Substitutions in a minibinder against a Pseudonocardiales NUDIX hydrolase

The target is a NUDIX hydrolase from Pseudonocardiales, or possibly one domain of it: MARMEYYHDVAAPRARELLPAAYAIVRNGLGQVLLVRRTDDGYWELPGGRVEVGESASAAAVREVAEEAGVTIKVTGLAGVYSDPGHVLAYPGANTAIYQQFAVCFHAFTPARNATPDQKETSAAAWCDPEHATRLVMHPAVRQRLTDALTDPHRAHFD

The starting design is an 85-residue helical minibinder: SEEKKEEIAELAEKTVGLVDADYKGEDASAAEAKELIKKYLELAKEFGGLYAFRQFVAYISSGEYMKKLSPEFKKMVEELKKAGQ

Structure prediction before any mutation:
Amino acid sequence: MARMEYYHDVAAPRARELLPAAYAIVRNGLGQVLLVRRTDDGYWELPGGRVEVGESASAAAVREVAEEAGVTIKVTGLAGVYSDPGHVLAYPGANTAIYQQFAVCFHAFTPARNATPDQKETSAAAWCDPEHATRLVMHPAVRQRLTDALTDPHRAHFD
Amino acid sequence: SEEKKEEIAELAEKTVGLVDADYKGEDASAAEAKELIKKYLELAKEFGGLYAFRQFVAYISSGEYMKKLSPEFKKMVEELKKAGQ
Repeated sequence: MARMEYYHDVAAPRARELLPAAYAIVRNGLGQVLLVRRTDDGYWELPGGRVEVGESASAAAVREVAEEAGVTIKVTGLAGVYSDPGHVLAYPGANTAIYQQFAVCFHAFTPARNATPDQKETSAAAWCDPEHATRLVMHPAVRQRLTDALTDPHRAHFD
Repeated sequence: SEEKKEEIAELAEKTVGLVDADYKGEDASAAEAKELIKKYLELAKEFGGLYAFRQFVAYISSGEYMKKLSPEFKKMVEELKKAGQ
């Protein structure tokens, strides 16, 4: 069952806890940006995911990029912190889990030119020119993070 | 152009390869790395890529590398950081 994502949506269920997450805006030597396509809803997203107990946010971003896209990266800076109360994630199940996302986004770099989806959580992984990347289908919160990083990369963003 | 994009990508890969070799204690030419980086910067200026170049510099100047790189490679990286400011 697909995760439901709400962004400033009056229909959003009430979140009961924070979901700590880390994402990376990864660039290669060509200046392309790494995006992954989610298996569950088919939307494009920045590679990343939940920060687990025992790892830092930047370590989680590195791990998730390797898992989801097969790319080894180094974090090069903070892109932003995104903790908007209007960003709600609902995971359907016997007891639907409802979270407000708390995300730390990093700038990162790799000399790699290839990417390989994990075929479990991600069905595609692609290096996209920035102009093309902004035209892919993505959830509003992801689009904001990407747009912030591309248009004002020298500033760490926060809400 | 596609030829310039391929050249930029090759320059980035070769330079990281030299930095990695030096990090591992293998023979690597800092002079060759400097030459590759100069060419990368000139192409980035001409064809739009200065932000990616700065990310590349941040990548090779990471604290992990700087702890183990040879004096020649450390000096090269430090000079690049100053020139980019």

The site combines strands and loops. Binder helix 1 lies against target loop residues L30, P111 and R113, and Y40 of helix 2 hydrogen-bonds to the backbone of target G29. Helix 3 crosses the target strands bearing R27, K74, T76 and F109, while helix 4 also reaches K74.

All structures and effects described here are computed predictions, not measurements, and may not reflect real binding. Each candidate makes one substitution in the template, the best design so far, and is compared with it.

1. If G49L is introduced into the binder, predicted binding improves greatly. Glycine at this helix 3 position has no steady contact with the target, whereas leucine rests against target L30. Covering that nonpolar loop residue probably supplies the gain, and leucine may also steady the helix. This candidate becomes the template.

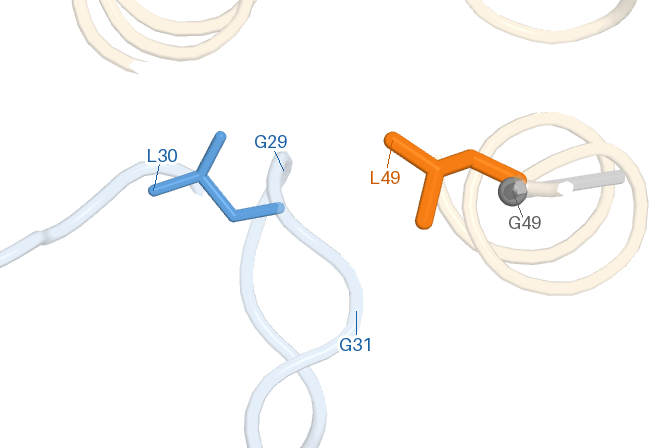
G49L beside target G29, L30 and G31, with the old side chain in gray, the new one in orange and target residues in blue. Throughout, dashed lines are the polar contacts of just the one model drawn; the text goes by what most predictions agree on, which may be fewer bonds.

2. The binder carrying L49F is predicted to underperform the template by a wide margin. Leucine meets target L30, but the phenylalanine variant cannot be placed reliably on the target. The rigid ring may be too bulky for the space beside the loop. Leucine stays.

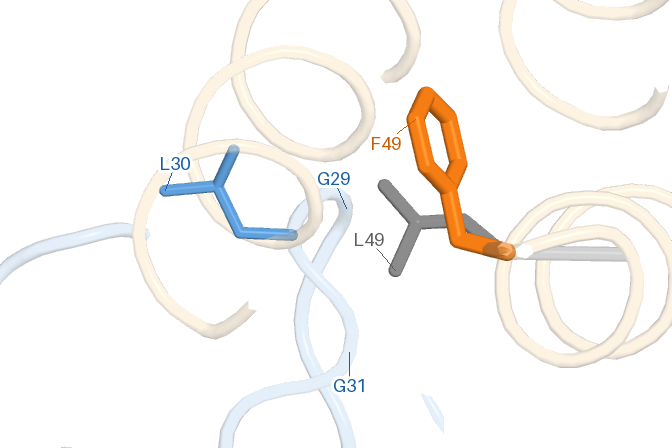
L49F laid onto the template's pose, near target G29, L30 and G31.

3. Y59W sharply weakens modelled binding. On helix 3, tyrosine contacts target K74, F109, T110 and P111, and tryptophan extends this to I73. Binder R54 gains a hydrogen bond to target H154, but target K74 loses its salt bridge with binder E64 and its contact with binder Y65. The larger ring plausibly displaces helix 4, and it is not kept.

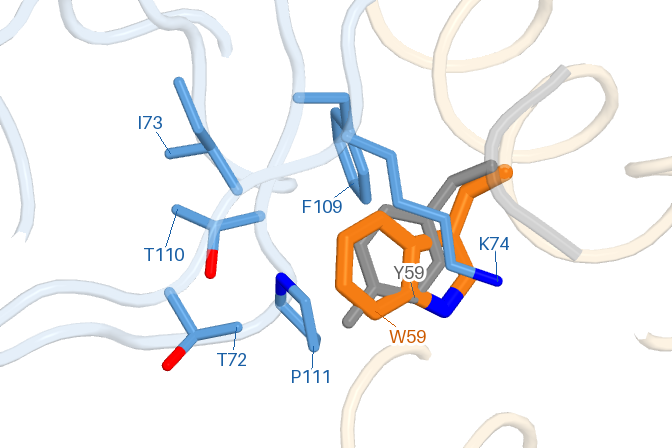
Y59W among target I73, K74, F109, T110 and P111.

4. In terms of expected binding, I8L is a step backward from the template. Either isomer reaches target L30 from helix 1. With leucine, however, binder K5 leaves L30 and binder E13 no longer lies against target R113, although binder R54 now meets target H154. The altered branching may shift helix 1, and isoleucine is retained.

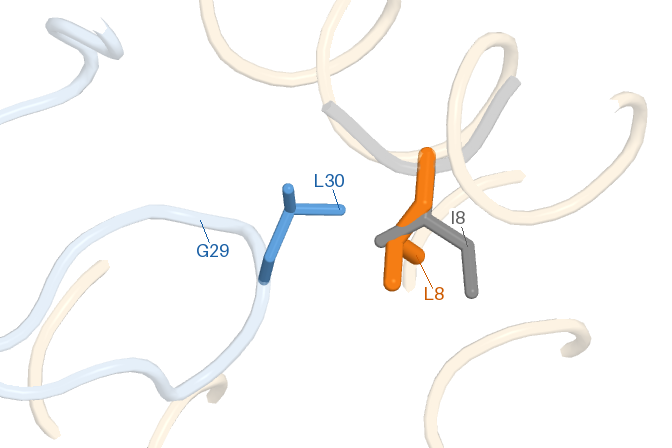
I8L next to target G29 and L30.

5. L49A appears to hurt predicted binding. Alanine only grazes target L30, and a new contact between binder R54 and target H154 does not compensate. Taken with glycine and phenylalanine, this suggests that position 49 needs enough length to reach the loop without aromatic bulk. The template keeps leucine.

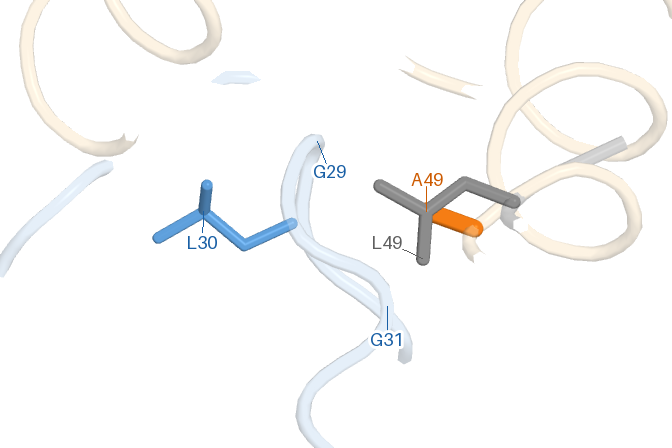
L49A beside target G29, L30 and G31.

6. If A52T is introduced, binding is expected to improve. Alanine on helix 3 merely brushes target N28, G29, G31 and F109, while threonine sits firmly against G29, G31 and F109. Binder Q55 also gains contact with target R27 and a hydrogen bond to the target A108 backbone, though binder Y51 loses its hydrogen bond to target H107. Threonine probably fills space left open by the loop glycines. It is carried forward.

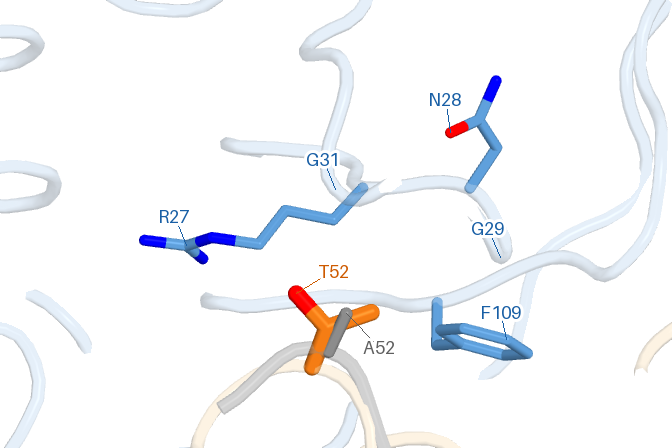
A52T among target R27, N28, G29, G31 and F109.

7. The binder carrying T52I roughly matches the template in predicted binding. Isoleucine still meets target G29 and G31 but trades F109 for R27. Binder Y51 regains its hydrogen bond to target H107 while losing close packing there, and both Y51 and binder Q55 withdraw from target R27. These exchanges seem to cancel, implying that the threonine hydroxyl is dispensable. The template is unchanged.

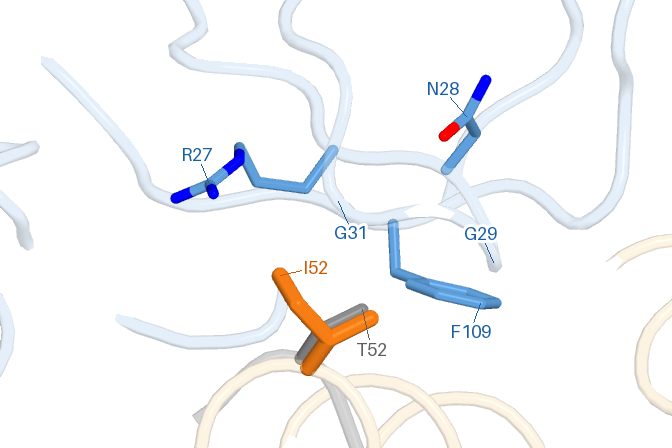
T52I with target R27, G29, G31 and F109.

8. F56M leaves computed binding essentially unchanged. Both side chains lean on target F109 from helix 3, so nonpolar contact appears sufficient here, with or without an aromatic ring. Phenylalanine remains.

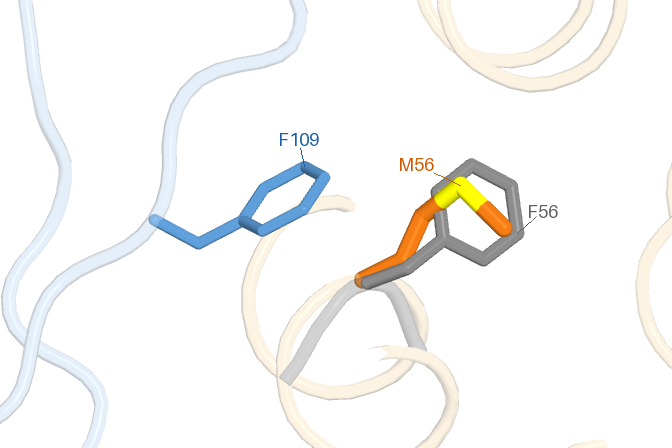
F56M beside target F109.

9. In terms of predicted binding, Y59A is neither a clear gain nor a clear loss. Alanine keeps contact with target K74 and F109 but gives up P111. Binder Y51, T52 and Q55 also lose packing against target H107, F109 and R27, respectively. The contacts do not explain why these losses cost so little. Tyrosine is retained.

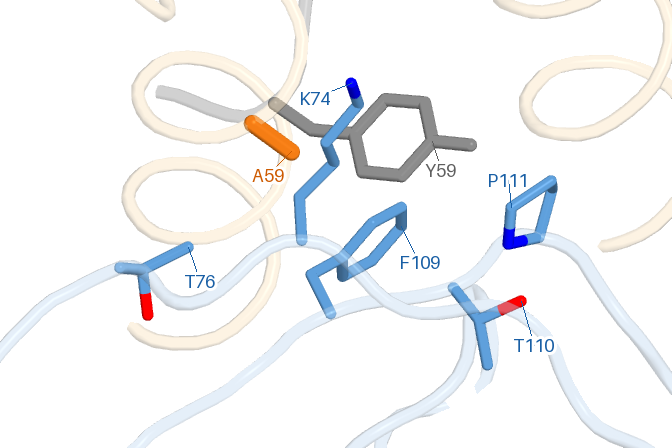
Y59A near target K74, T76, F109 and P111.

10. Y59K appears to hurt modelled binding severely. Tyrosine spans target K74, F109 and P111, whereas the lysine variant yields no dependable bound arrangement. Because alanine is tolerated, loss of the ring is an unlikely cause, and repulsion from the positive charge of target K74 is more plausible. The substitution is dropped.

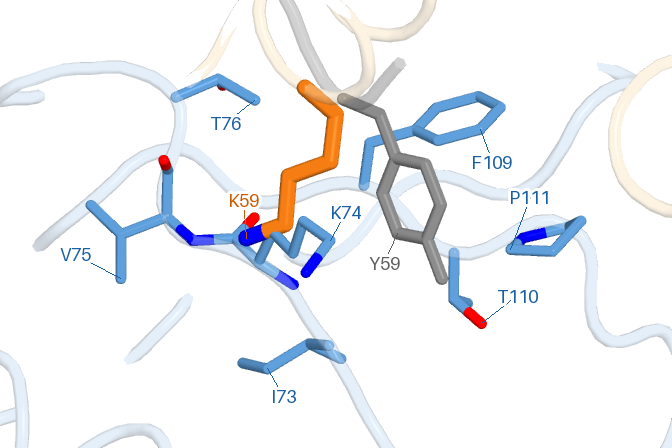
Y59K laid onto the template's pose, near target K74, T76, F109 and P111.

11. If E13T is introduced, binding is predicted to stay about the same. This helix 1 position exchanges a salt bridge with target R113 for a hydrogen bond to the backbone of target P111. One polar interaction apparently stands in for the other, and the template keeps glutamate.

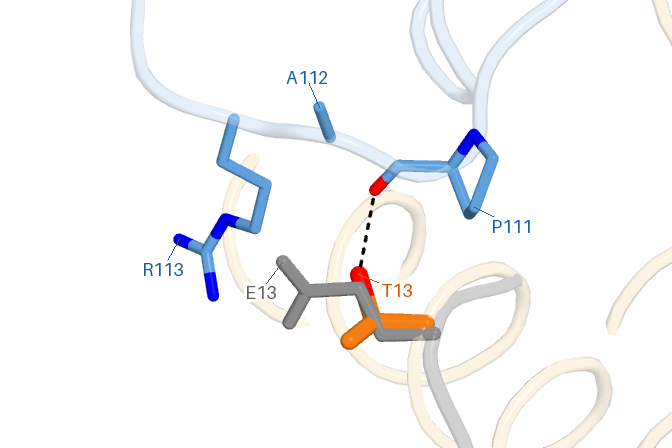
E13T beside target P111, A112 and R113.

12. The binder carrying A9L outperforms the template in predicted binding. Alanine on helix 1 contacts target L30 and R113; leucine preserves these and extends to N28 and G29. Fuller coverage of the loop that binder L49 and T52 already engage is the likely benefit. This candidate becomes the template.

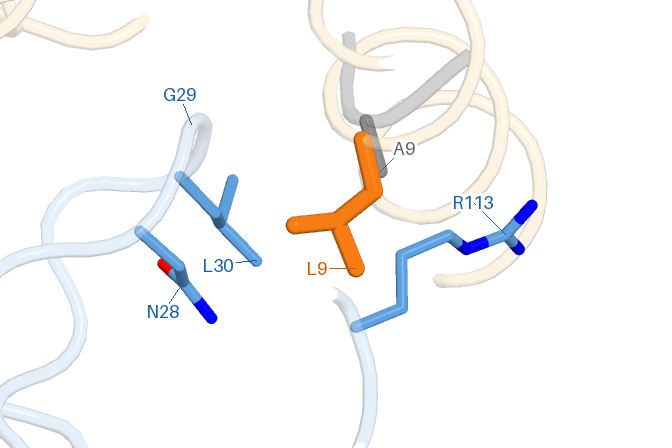
A9L among target N28, G29, L30 and R113.

13. L9D weakens expected binding. Aspartate still touches target L30 and R113 and forms a salt bridge with the latter, but it no longer reaches N28 or G29. The ion pair probably cannot repay the lost packing and the cost of placing a charge beside nonpolar L30. Leucine stays.

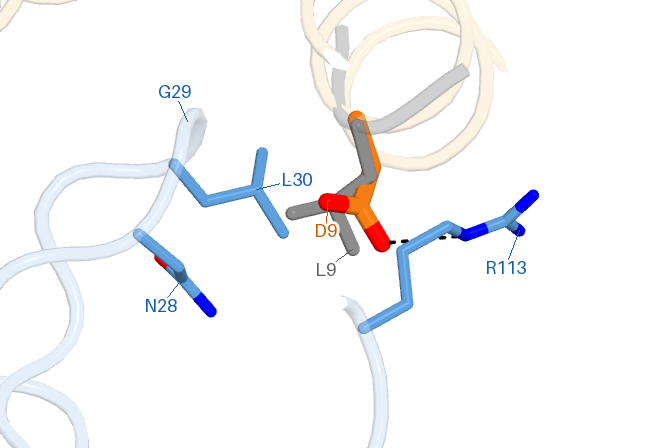
L9D among target N28, G29, L30 and R113.

14. In terms of modelled binding, T52N is about level with the template. Threonine lies against target G29, G31 and F109, whereas asparagine meets R27 and G31 and hydrogen-bonds to the backbone of N28 and G29. Binder Q55 meanwhile loses packing with target T76 and its hydrogen bond to target A108, which may offset the new bonds. Threonine is retained.

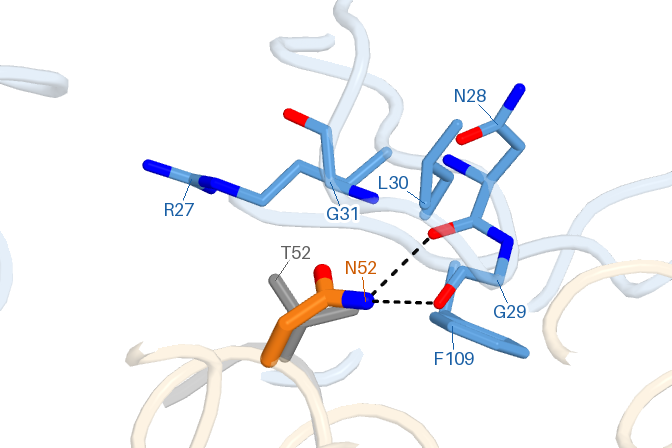
T52N with target R27, N28, G29, G31 and F109.

15. Q55K appears to hurt predicted binding. From helix 3, glutamine contacts target R27, T76 and F109 and hydrogen-bonds to T76 and the A108 backbone. Lysine keeps only the packing with T76 and F109, and binder T52 separates from F109. The likely reason is that an amide can both donate and accept hydrogen bonds, whereas lysine only donates and brings positive charge near target R27. Glutamine stays.

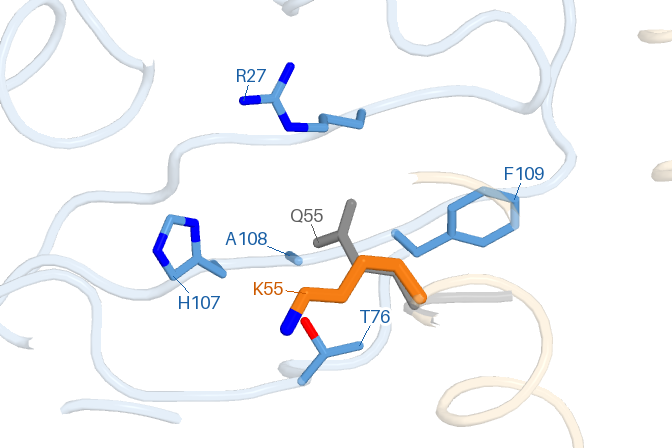
Q55K among target R27, T76, A108 and F109.

The best design overall carries A9L+G49L+A52T and is predicted to bind far better than the start, with a confidently modelled interface: SEEKKEEILELAEKTVGLVDADYKGEDASAAEAKELIKKYLELAKEFGLLYTFRQFVAYISSGEYMKKLSPEFKKMVEELKKAGQ

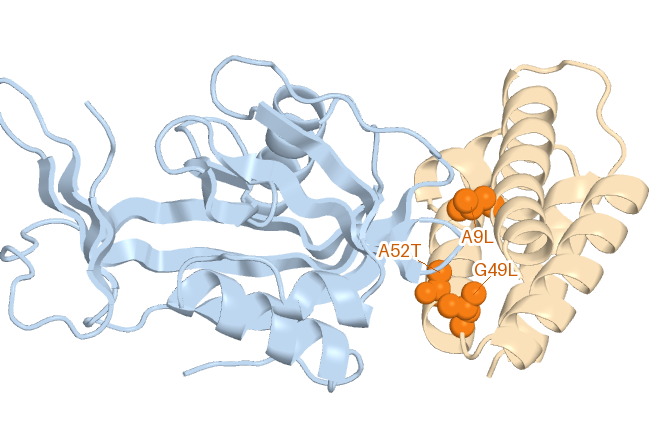
The final complex, with the target in pale blue, the binder in pale orange and the side chains of A9L+G49L+A52T as orange spheres.

The predictions favor a binder that surrounds the target's N28 to G31 segment, especially L30, with well-fitted aliphatic side chains: isoleucine at binder position 8 and leucine at 9 and 49. Position 52 does better with something larger than alanine, and threonine, isoleucine and asparagine serve about equally. On the strands, the favored partner for target T76 and the A108 backbone is a hydrogen-bonding glutamine at binder position 55. There is more freedom at binder positions 13 (glutamate or threonine), 56 (phenylalanine or methionine) and 59 (tyrosine or alanine). The predictions argue against very small residues or phenylalanine at 49, leucine at 8, aspartate at 9, tryptophan at 59, and lysine at 55 or 59, where it would face the target's positively charged R27 or K74.